# Mutating an antibody Fv against Mycoplasma IF-1

A lone phenylalanine sits on a strand of Mycoplasma translation initiation factor IF-1, in a hydrophobic patch that shares the binding site with lysines and glutamates. Every structure and outcome here is computed, and nothing is measured.

Target sequence: MSKDSSKFSLEGKVVKMVTAENVKVELSNKKVMDCHLAKKLKKYSSYILEGDPVIVEIDPYDLSKGKIIERIKVR

Starting Fv: VH: EVQLVESGGGLVKPGGSLRLSCAASGFMFIINDMHWVRQTPEKRLEWVATIEFINGDTYFPDSVKGRFTISRDNAKNSLYLQMNSLRAEDTAVYYCARQNWTETKYLLVGMDVWGQGTTVTVSS VL: DIVMTQTPLSLSVTPGQPASISCKSSQRLLNSFGRTKLNWYLQKPGQSPQLLIYYASNRFSGVPDRFSGSGSGTDFTLKISRVEAEDVGVYYCMQDLDYPYTFGGGTKVEIK

Here is the predicted structure of the unmutated complex.
């Protein structure tokens, strides 16, 4: 039973970028979830704007905060 | 095999209480939104409760708000509906249902698995 | 509350012929991602409801391609291109955009 194999991803939309460690993301059921940027995305936080579609990784053993692992490129 | 099995239905007098249970198996229960939907004798479907997996938030229609509560026990893969102050119009077959997140990769689809239902009859 | 209105109340269909069911919502069902939160369910006699279509037009896994969903805005249609005996039952549309979630009144499909 590997915890890494149980993680899953959801689409989201950035509602508010407070900091790289505190990003509000709307899920497809309208629930707003607290998230943080994955380490590799912190360098590119200026690319991530309110309204941007993102992929959020969820750890089923720690549902308190999601991790933004990807910005979905529109173009 | 993915399954949901309801239990706890029965005959009760108006003003009484019942607790319904739903046992889940064959999937990771903790990451699913769970719902109760009832079917009236006239075959109309009515949503009656949701418990979301994120933060455990619960939602109810006005017809049952304040009388019904929904809860889950993730260690036992179980969902519950506590029904208080029952009325004749609560007579229905009660289904539990999951809302699947993995079918279409990051998308939340509709209610893809339903139990067989448990019958609640409220009559004097 | 979002009201879901289905027509017709019932259909009697010769095997192999098409069937069409209409569902109208009292408001648009688009979420902020541009996805239409409309589902179709079939309840076969003696069974629980089963998911057929989500997001108005996406067939759920295992659903035959004779079922198709369409529509936008507030007007939605479920079509069965060639009705088979196993398609008998009651069809429901359902919105999961906003609480309270609401179902249409159902359309009974029979074989004649």
């Amino acid at each position: 039973m590997s915890k890494d194999s149980s993680k899953f991803s959801l689409e989201g939309k950035v509602v508010k970028m407070v900091t790289a460690e505190n990003v509000k993301v709307e899920l497809s059921n309208k629930k707003v979830m607290d998230c943080h940027l994955a380490k590799k995305l912190k360098k590119y936080s200026s690319y991530i704007l309110e309204g941007d579609p993102v992929i959020v990784e969820i750890d089923p053993y720690d549902l308190s905060k999601g991790k933004i692992i990807e910005r979905i490129k529109v173009r | 095999e993915v399954q949901l099995v309801e239990s706890g239905g029965g005959l009760v007098k108006p003003g009484g209480s019942l607790r319904l249970s739903c046992a889940a198996s064959g999937f990771m229960f903790i990451i699913n939104d769970m719902h109760w939907v009832r079917q009236t004798p006239e075959k109309r479907l009515e949503w009656v409760a949701t418990i979301e997996f994120i933060n455990g938030d619960t939602y109810f229609p006005d017809s049952v708000k304040g009388r019904f509560t929904i809860s889950r026990d993730n260690a036992k893969n179980s969902l519950y509906l506590q029904m208080n102050s029952l009325r004749a119009e609560d007579t229905a077959v009660y289904y539990c249902a999951r809302q699947n997140w993995t079918e279409t990769k990051y998308l939340l689809v509709g209610m893809d698995v339903w139990g067989q239902g448990t019958t609640v009859t409220v009559s004097s | 509350d979002i009201v879901m209105t289905q027509t017709p109340l019932s259909l009697s269909v010769t095997p192999g012929q098409p069937a069409s069911i209409s569902c109208k919502s009292s408001q648009r069902l688009l979420n902020s991602f541009g996805r239409t939160k409309l589902n179709w369910y079939l309840q076969k006699p003696g069974q629980s409801p089963q998911l057929l279509i989500y997001y108005a037009s996406n067939r759920f896994s295992g659903v035959p391609d004779r079922f198709s969903g369409s529509g936008s805005g507030t007007d939605f249609t479920l079509k069965i291109s060639r009705v088979e005996a196993e398609d008998v039952g009651v069809y429901y549309c359902m919105q999961d955009l906003d609480y309270p979630y609401t179902f249409g009144g159902g359309t009974k499909v029979e074989i004649k």

Numbering is sequential along each chain, with no antibody scheme. Binder residues carry VH or VL, and unprefixed residues belong to the target.

At the start, VH Ile31, VH Phe53 and VH Trp101 surround that phenylalanine, Phe8. Salt bridges join VH Glu52 and VH Asp57 to Lys31, VL Asp98 to Lys30, and VL Arg35 to Glu11. Each mutant is compared with the parent sequence, meaning the best design so far.

## VH L107I

VH L107I, in CDR-H3, is predicted to be harmless but brings no gain, so the parent sequence stays. Isoleucine rests against Glu11 just as leucine does, which suggests that branching matters little here.

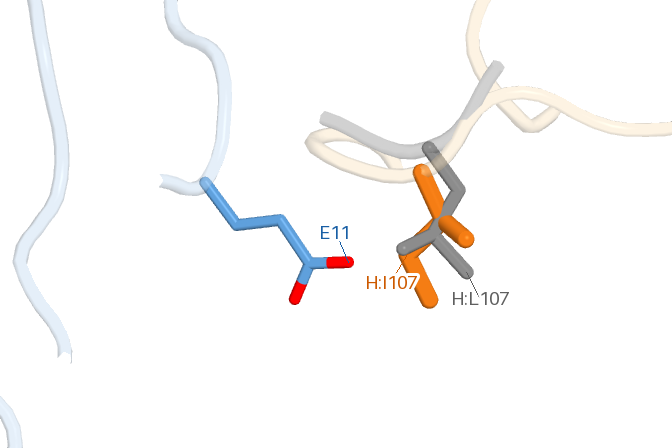
VH L107I beside target Glu11, with the old side chain gray, the new one orange and the target blue. The close-ups each come from a single predicted structure, whose polar contacts are dashed; only those that persist from model to model count as bonds in the text.

## VH E52D

VH E52D, in CDR-H2, outperforms the parent sequence in silico and is carried forward. Both acids lie against Lys31 and form a salt bridge with it. Elsewhere, VH Asp33 gains a hydrogen bond to Asn29, and VH Ile30 meets Pro60 and Tyr61. Being one methylene shorter, aspartate may let neighboring loops settle closer while preserving the charge pair.

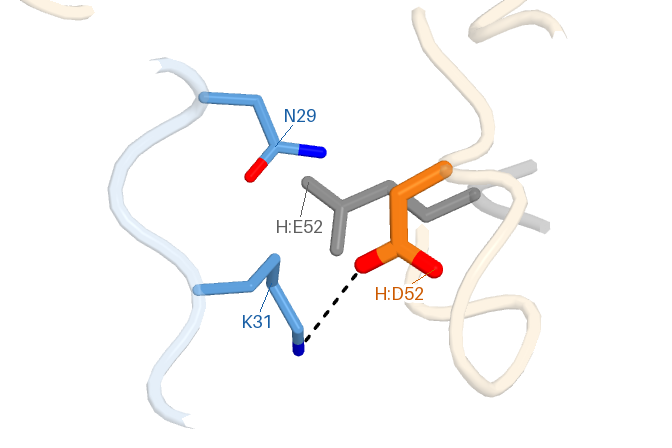
VH E52D with target Asn29 and Lys31.

## VH I30R

VH I30R, in CDR-H1, is computed to be favorable and joins the parent sequence. Arginine contacts Pro60 and Tyr61 as isoleucine does, so the contacts leave the gain unexplained. Its aliphatic stem and charged tip may suit a partly exposed position.

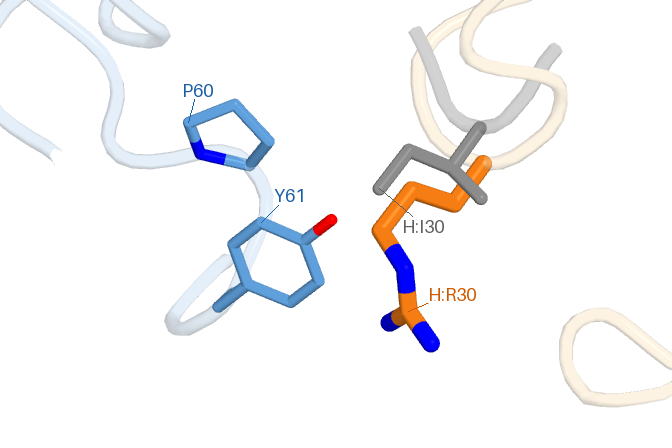
VH I30R with target Pro60 and Tyr61.

## VH L108I

VH L108I, in CDR-H3, is level by the score and is not kept. The side chain retains Asn29 and trades Ser28 for Leu10. VH Tyr106 gains contact with Glu11, while CDR-H1 loses some packing against Pro60 and Asn29, so the shifts may cancel.

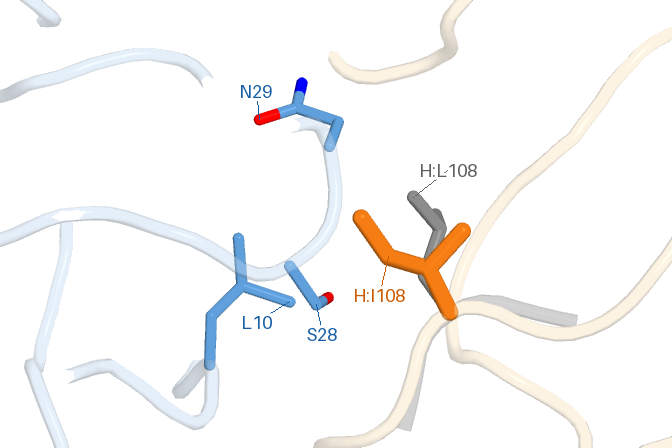
VH L108I with target Leu10, Ser28 and Asn29.

## VH D33S, VH F53M and VL R35Q

Together, VH D33S, VH F53M and VL R35Q are predicted to be very harmful and are dropped. VH Ser33 loses the hydrogen bond to Asn29. VH Met53 keeps Phe8 but lacks the aromatic ring's contact with Leu63. Neutral VL Gln35 only grazes Glu11 and Ser28, giving up the Glu11 salt bridge. Any of these losses could contribute, and new hydrogen bonds elsewhere apparently fail to compensate.

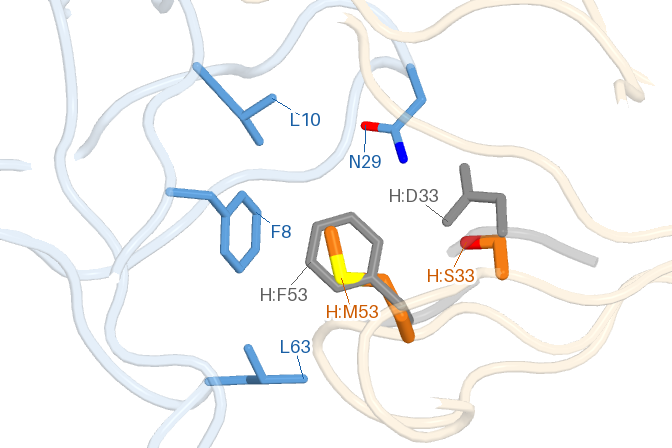
VH F53M and VH D33S with target Phe8, Leu10, Asn29 and Leu63.

## VH D33G, VH D52N and VH L108I

The mutant with VH D33G, VH D52N and VH L108I is far inferior by the score, and the parent sequence stands. VH Gly33 has no side chain to offer Asn29, and uncharged VH Asn52 forfeits the Lys31 salt bridge. VH Ile108 again swaps Ser28 for Leu10. Since that mutation is neutral alone, suspicion falls on removing the aspartates, though their effects cannot be separated.

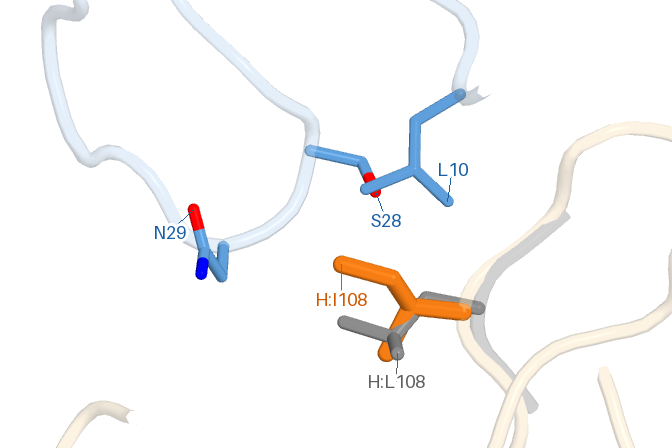
VH L108I with target Leu10, Ser28 and Asn29.

## VH D52E

The reversion VH D52E is expected to hurt, so aspartate stays. Glutamate still pairs with Lys31 but no longer packs against it, and VH Asn55 loses its hydrogen bond to that lysine. Packing at Ser28 and Asn29 also thins. With charge unchanged, side-chain length is the likely cause.

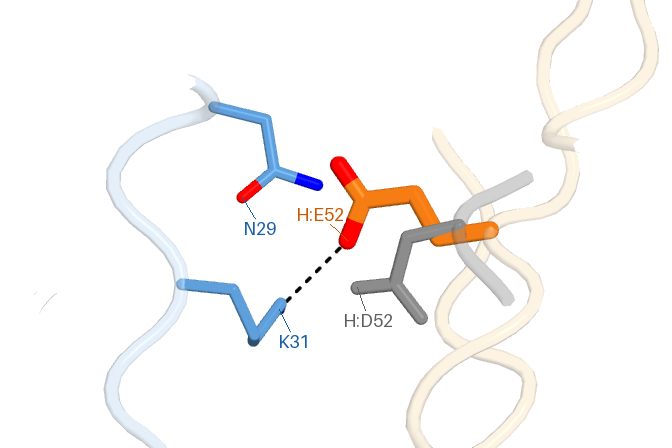
VH D52E with target Asn29 and Lys31.

## VH Y106Q

VH Y106Q, in CDR-H3, is computed to be neutral and is not adopted. Glutamine loses Ile55 but keeps Ser9 and the backbone-to-backbone hydrogen bond with Glu11. The main chain may matter more here than the ring.

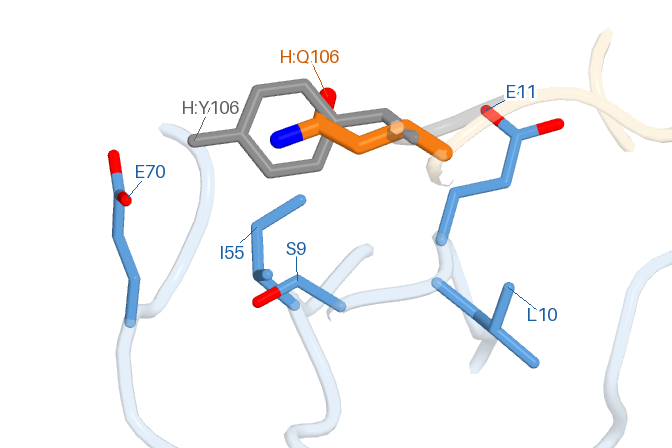
VH Y106Q with target Ser9, Leu10, Glu11, Ile55 and Glu70.

## VH N55D

In silico, VH N55D performs about as well as the parent sequence, which is retained. This CDR-H2 position exchanges a hydrogen bond to Lys31 for a salt bridge. The lysine already pairs with VH Asp52 and VH Asp57, so another acid may barely repay its desolvation.

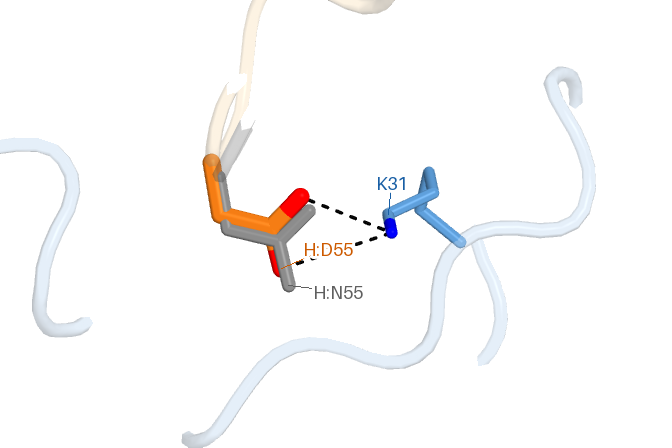
VH N55D with target Lys31.

## VH L107K

VH L107K is expected neither to help nor to hurt, and leucine remains. Where leucine lies against Glu11, lysine only brushes it and forms no salt bridge despite the opposite charge. That packing therefore seems dispensable.

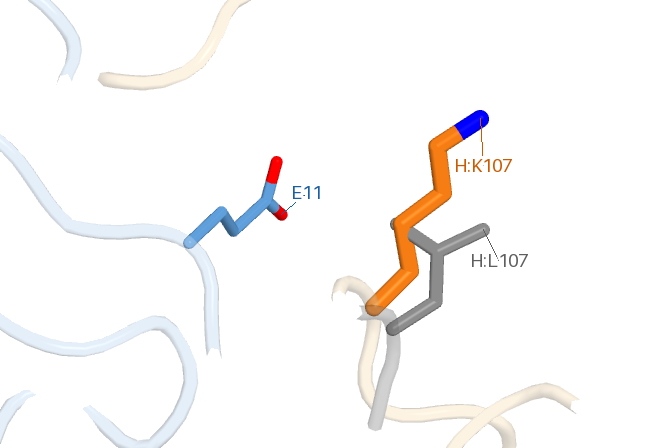
VH L107K with target Glu11.

## VH E103V, VL F33L and VL K37R

Combining VH E103V, VL F33L and VL K37R gives a mutant that is superior by the score and becomes the parent sequence. In CDR-L1, VL Leu33 keeps Glu11, Gly12 and Lys13, leaves Leu27 and Ser28, and picks up Pro53. VL Arg37 just reaches Ser28, whereas the lysine has no lasting contact. VH position 103 has none before or after.

Meanwhile, VH Trp101 adds Leu27 and Asn29, and VH Thr102 meets Phe8, although a few other contacts lapse. The smaller leucine may make room for CDR-H3, but no single mutation can be credited.

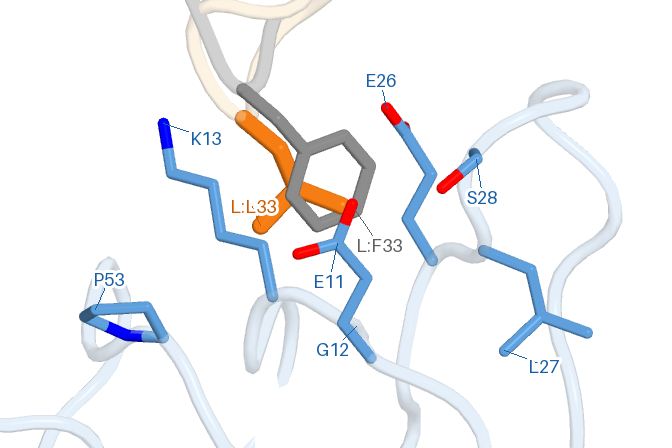
VL F33L with target Glu11, Gly12, Lys13, Glu26, Leu27, Ser28 and Pro53.

## VH W101N, VH L107G and VH L108S

With VH W101N, VH L107G and VH L108S, the Fv underperforms in silico, and none is kept. Tryptophan spans Phe8, Leu10, Leu27 and Asn29, while VH Asn101 merely skims the first two. VH Gly107 makes only marginal contact, like the leucine before it, and VH Ser108 replaces packing with a backbone hydrogen bond to Ser28. The main-chain bond to Glu11 moves from VH Tyr106 to VH Lys105, suggesting that the loop rearranges as it loses hydrophobic bulk.

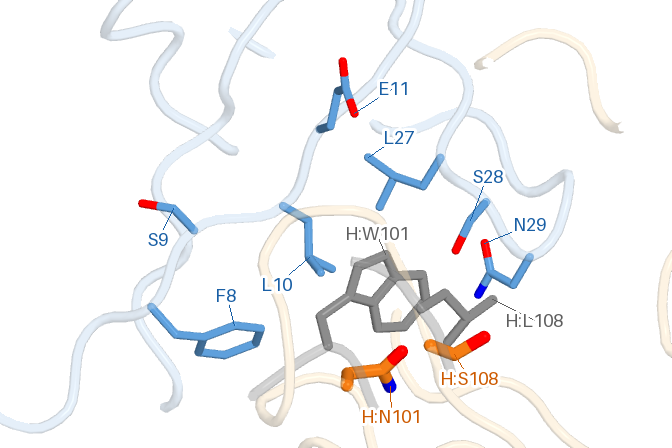
VH W101N and VH L108S with target residues including Phe8, Leu10, Leu27, Ser28 and Asn29.

## VH W101N, VH T102I and VL R37K

VH W101N, VH T102I and VL R37K are computed to be unfavorable together, leaving the parent sequence unchanged. VH Asn101 retains only a glancing contact with Leu10, and VH Ile102 leaves Phe8. VL Lys37 gains a hydrogen bond to the Ser28 backbone, while VH Val103 and VH Leu108 reach Phe8 and Leu10 respectively. Tryptophan loss, shared with the previous mutant, is a plausible cause but is not isolated.

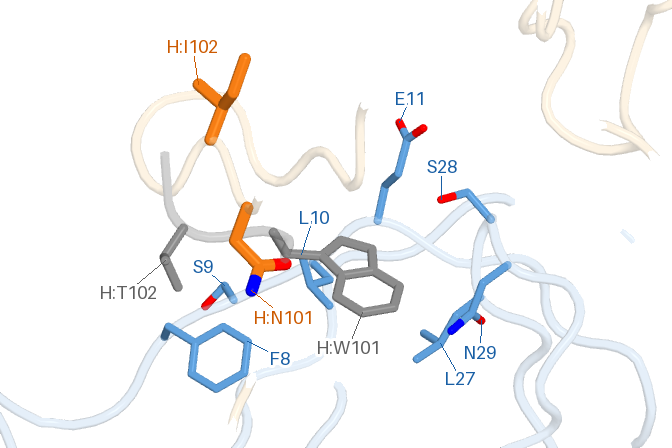
VH W101N and VH T102I with target residues including Phe8, Leu10, Leu27 and Asn29.

## VH R30S, VH I31L and VL L97M

The combination of VH R30S, VH I31L and VL L97M is expected to hurt greatly and is discarded. Short VH Ser30 loses Tyr61 and scarcely reaches Leu63, while VH Leu31 keeps Phe8 and Pro60. In CDR-L3, VL Met97 trades packing against Lys30 for a backbone hydrogen bond. VH Trp101 also loses Leu27. Looser packing may contribute, but these modest changes do not fully explain so large a drop.

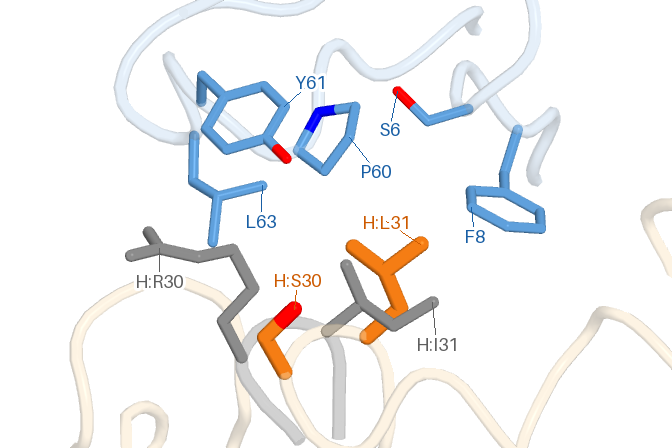
VH I31L and VH R30S with target Ser6, Phe8, Pro60, Tyr61 and Leu63.

## VH Y59E

VH Y59E, in CDR-H2, is predicted to be neither helpful nor harmful and is not carried forward. A faint contact with Lys31 becomes a salt bridge, but VH Asn55 loses its hydrogen bond there. The partners of this lysine may simply be competing.

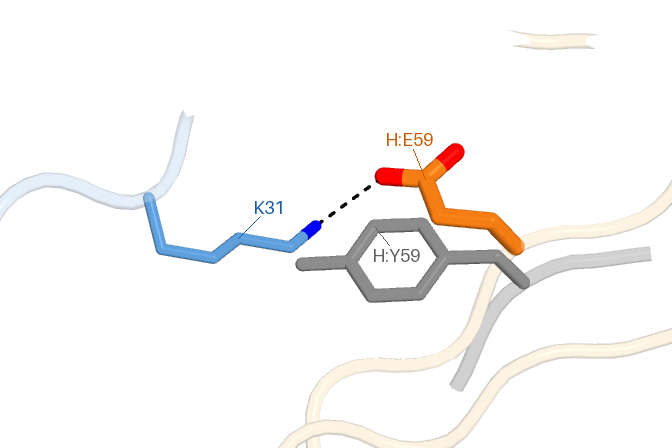
VH Y59E with target Lys31.

## The design with VH I30R, E52D and E103V, and VL F33L and K37R

The best design carries these five mutations and is far superior to the starting Fv by the score, with a confidently predicted interface.

Final Fv: VH: EVQLVESGGGLVKPGGSLRLSCAASGFMFRINDMHWVRQTPEKRLEWVATIDFINGDTYFPDSVKGRFTISRDNAKNSLYLQMNSLRAEDTAVYYCARQNWTVTKYLLVGMDVWGQGTTVTVSS VL: DIVMTQTPLSLSVTPGQPASISCKSSQRLLNSLGRTRLNWYLQKPGQSPQLLIYYASNRFSGVPDRFSGSGSGTDFTLKISRVEAEDVGVYYCMQDLDYPYTFGGGTKVEIK

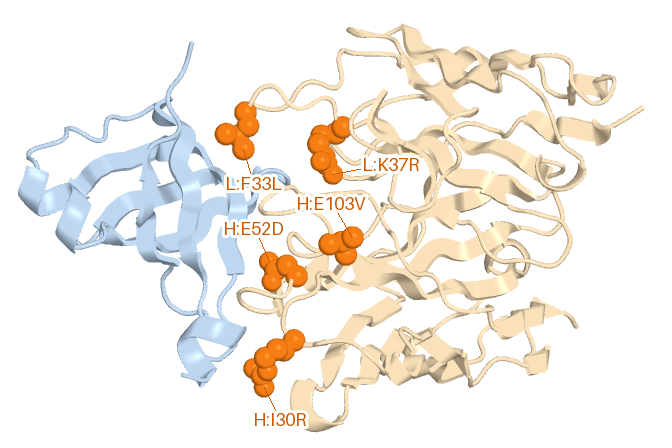
The final complex, with the target pale blue, the binder pale orange and side chains that differ from the start as orange spheres.

The predictions favor hydrophobic cover over Phe8, Leu10, Leu27 and Leu63, supplied by aromatics at VH 53 and VH 101 and isoleucine at VH 31, although the evidence comes from combined mutations. Single mutations support arginine over isoleucine at VH 30, beside Tyr61, and aspartate over glutamate at VH 52, against Lys31.

The favored models also pair VH Asp33 with Asn29, VL Arg35 with Glu11 and VL Asp98 with Lys30, and lay VL Leu33 across Gly12. VH 106 tolerates glutamine with its backbone bond to Glu11 intact, and VH 107 accepts isoleucine or lysine. Extra acids around Lys31 bring no predicted gain. The changes to avoid, by these predictions, are combinations that strip existing charge pairs or put small polar residues in place of the large side chains on Phe8 and Tyr61.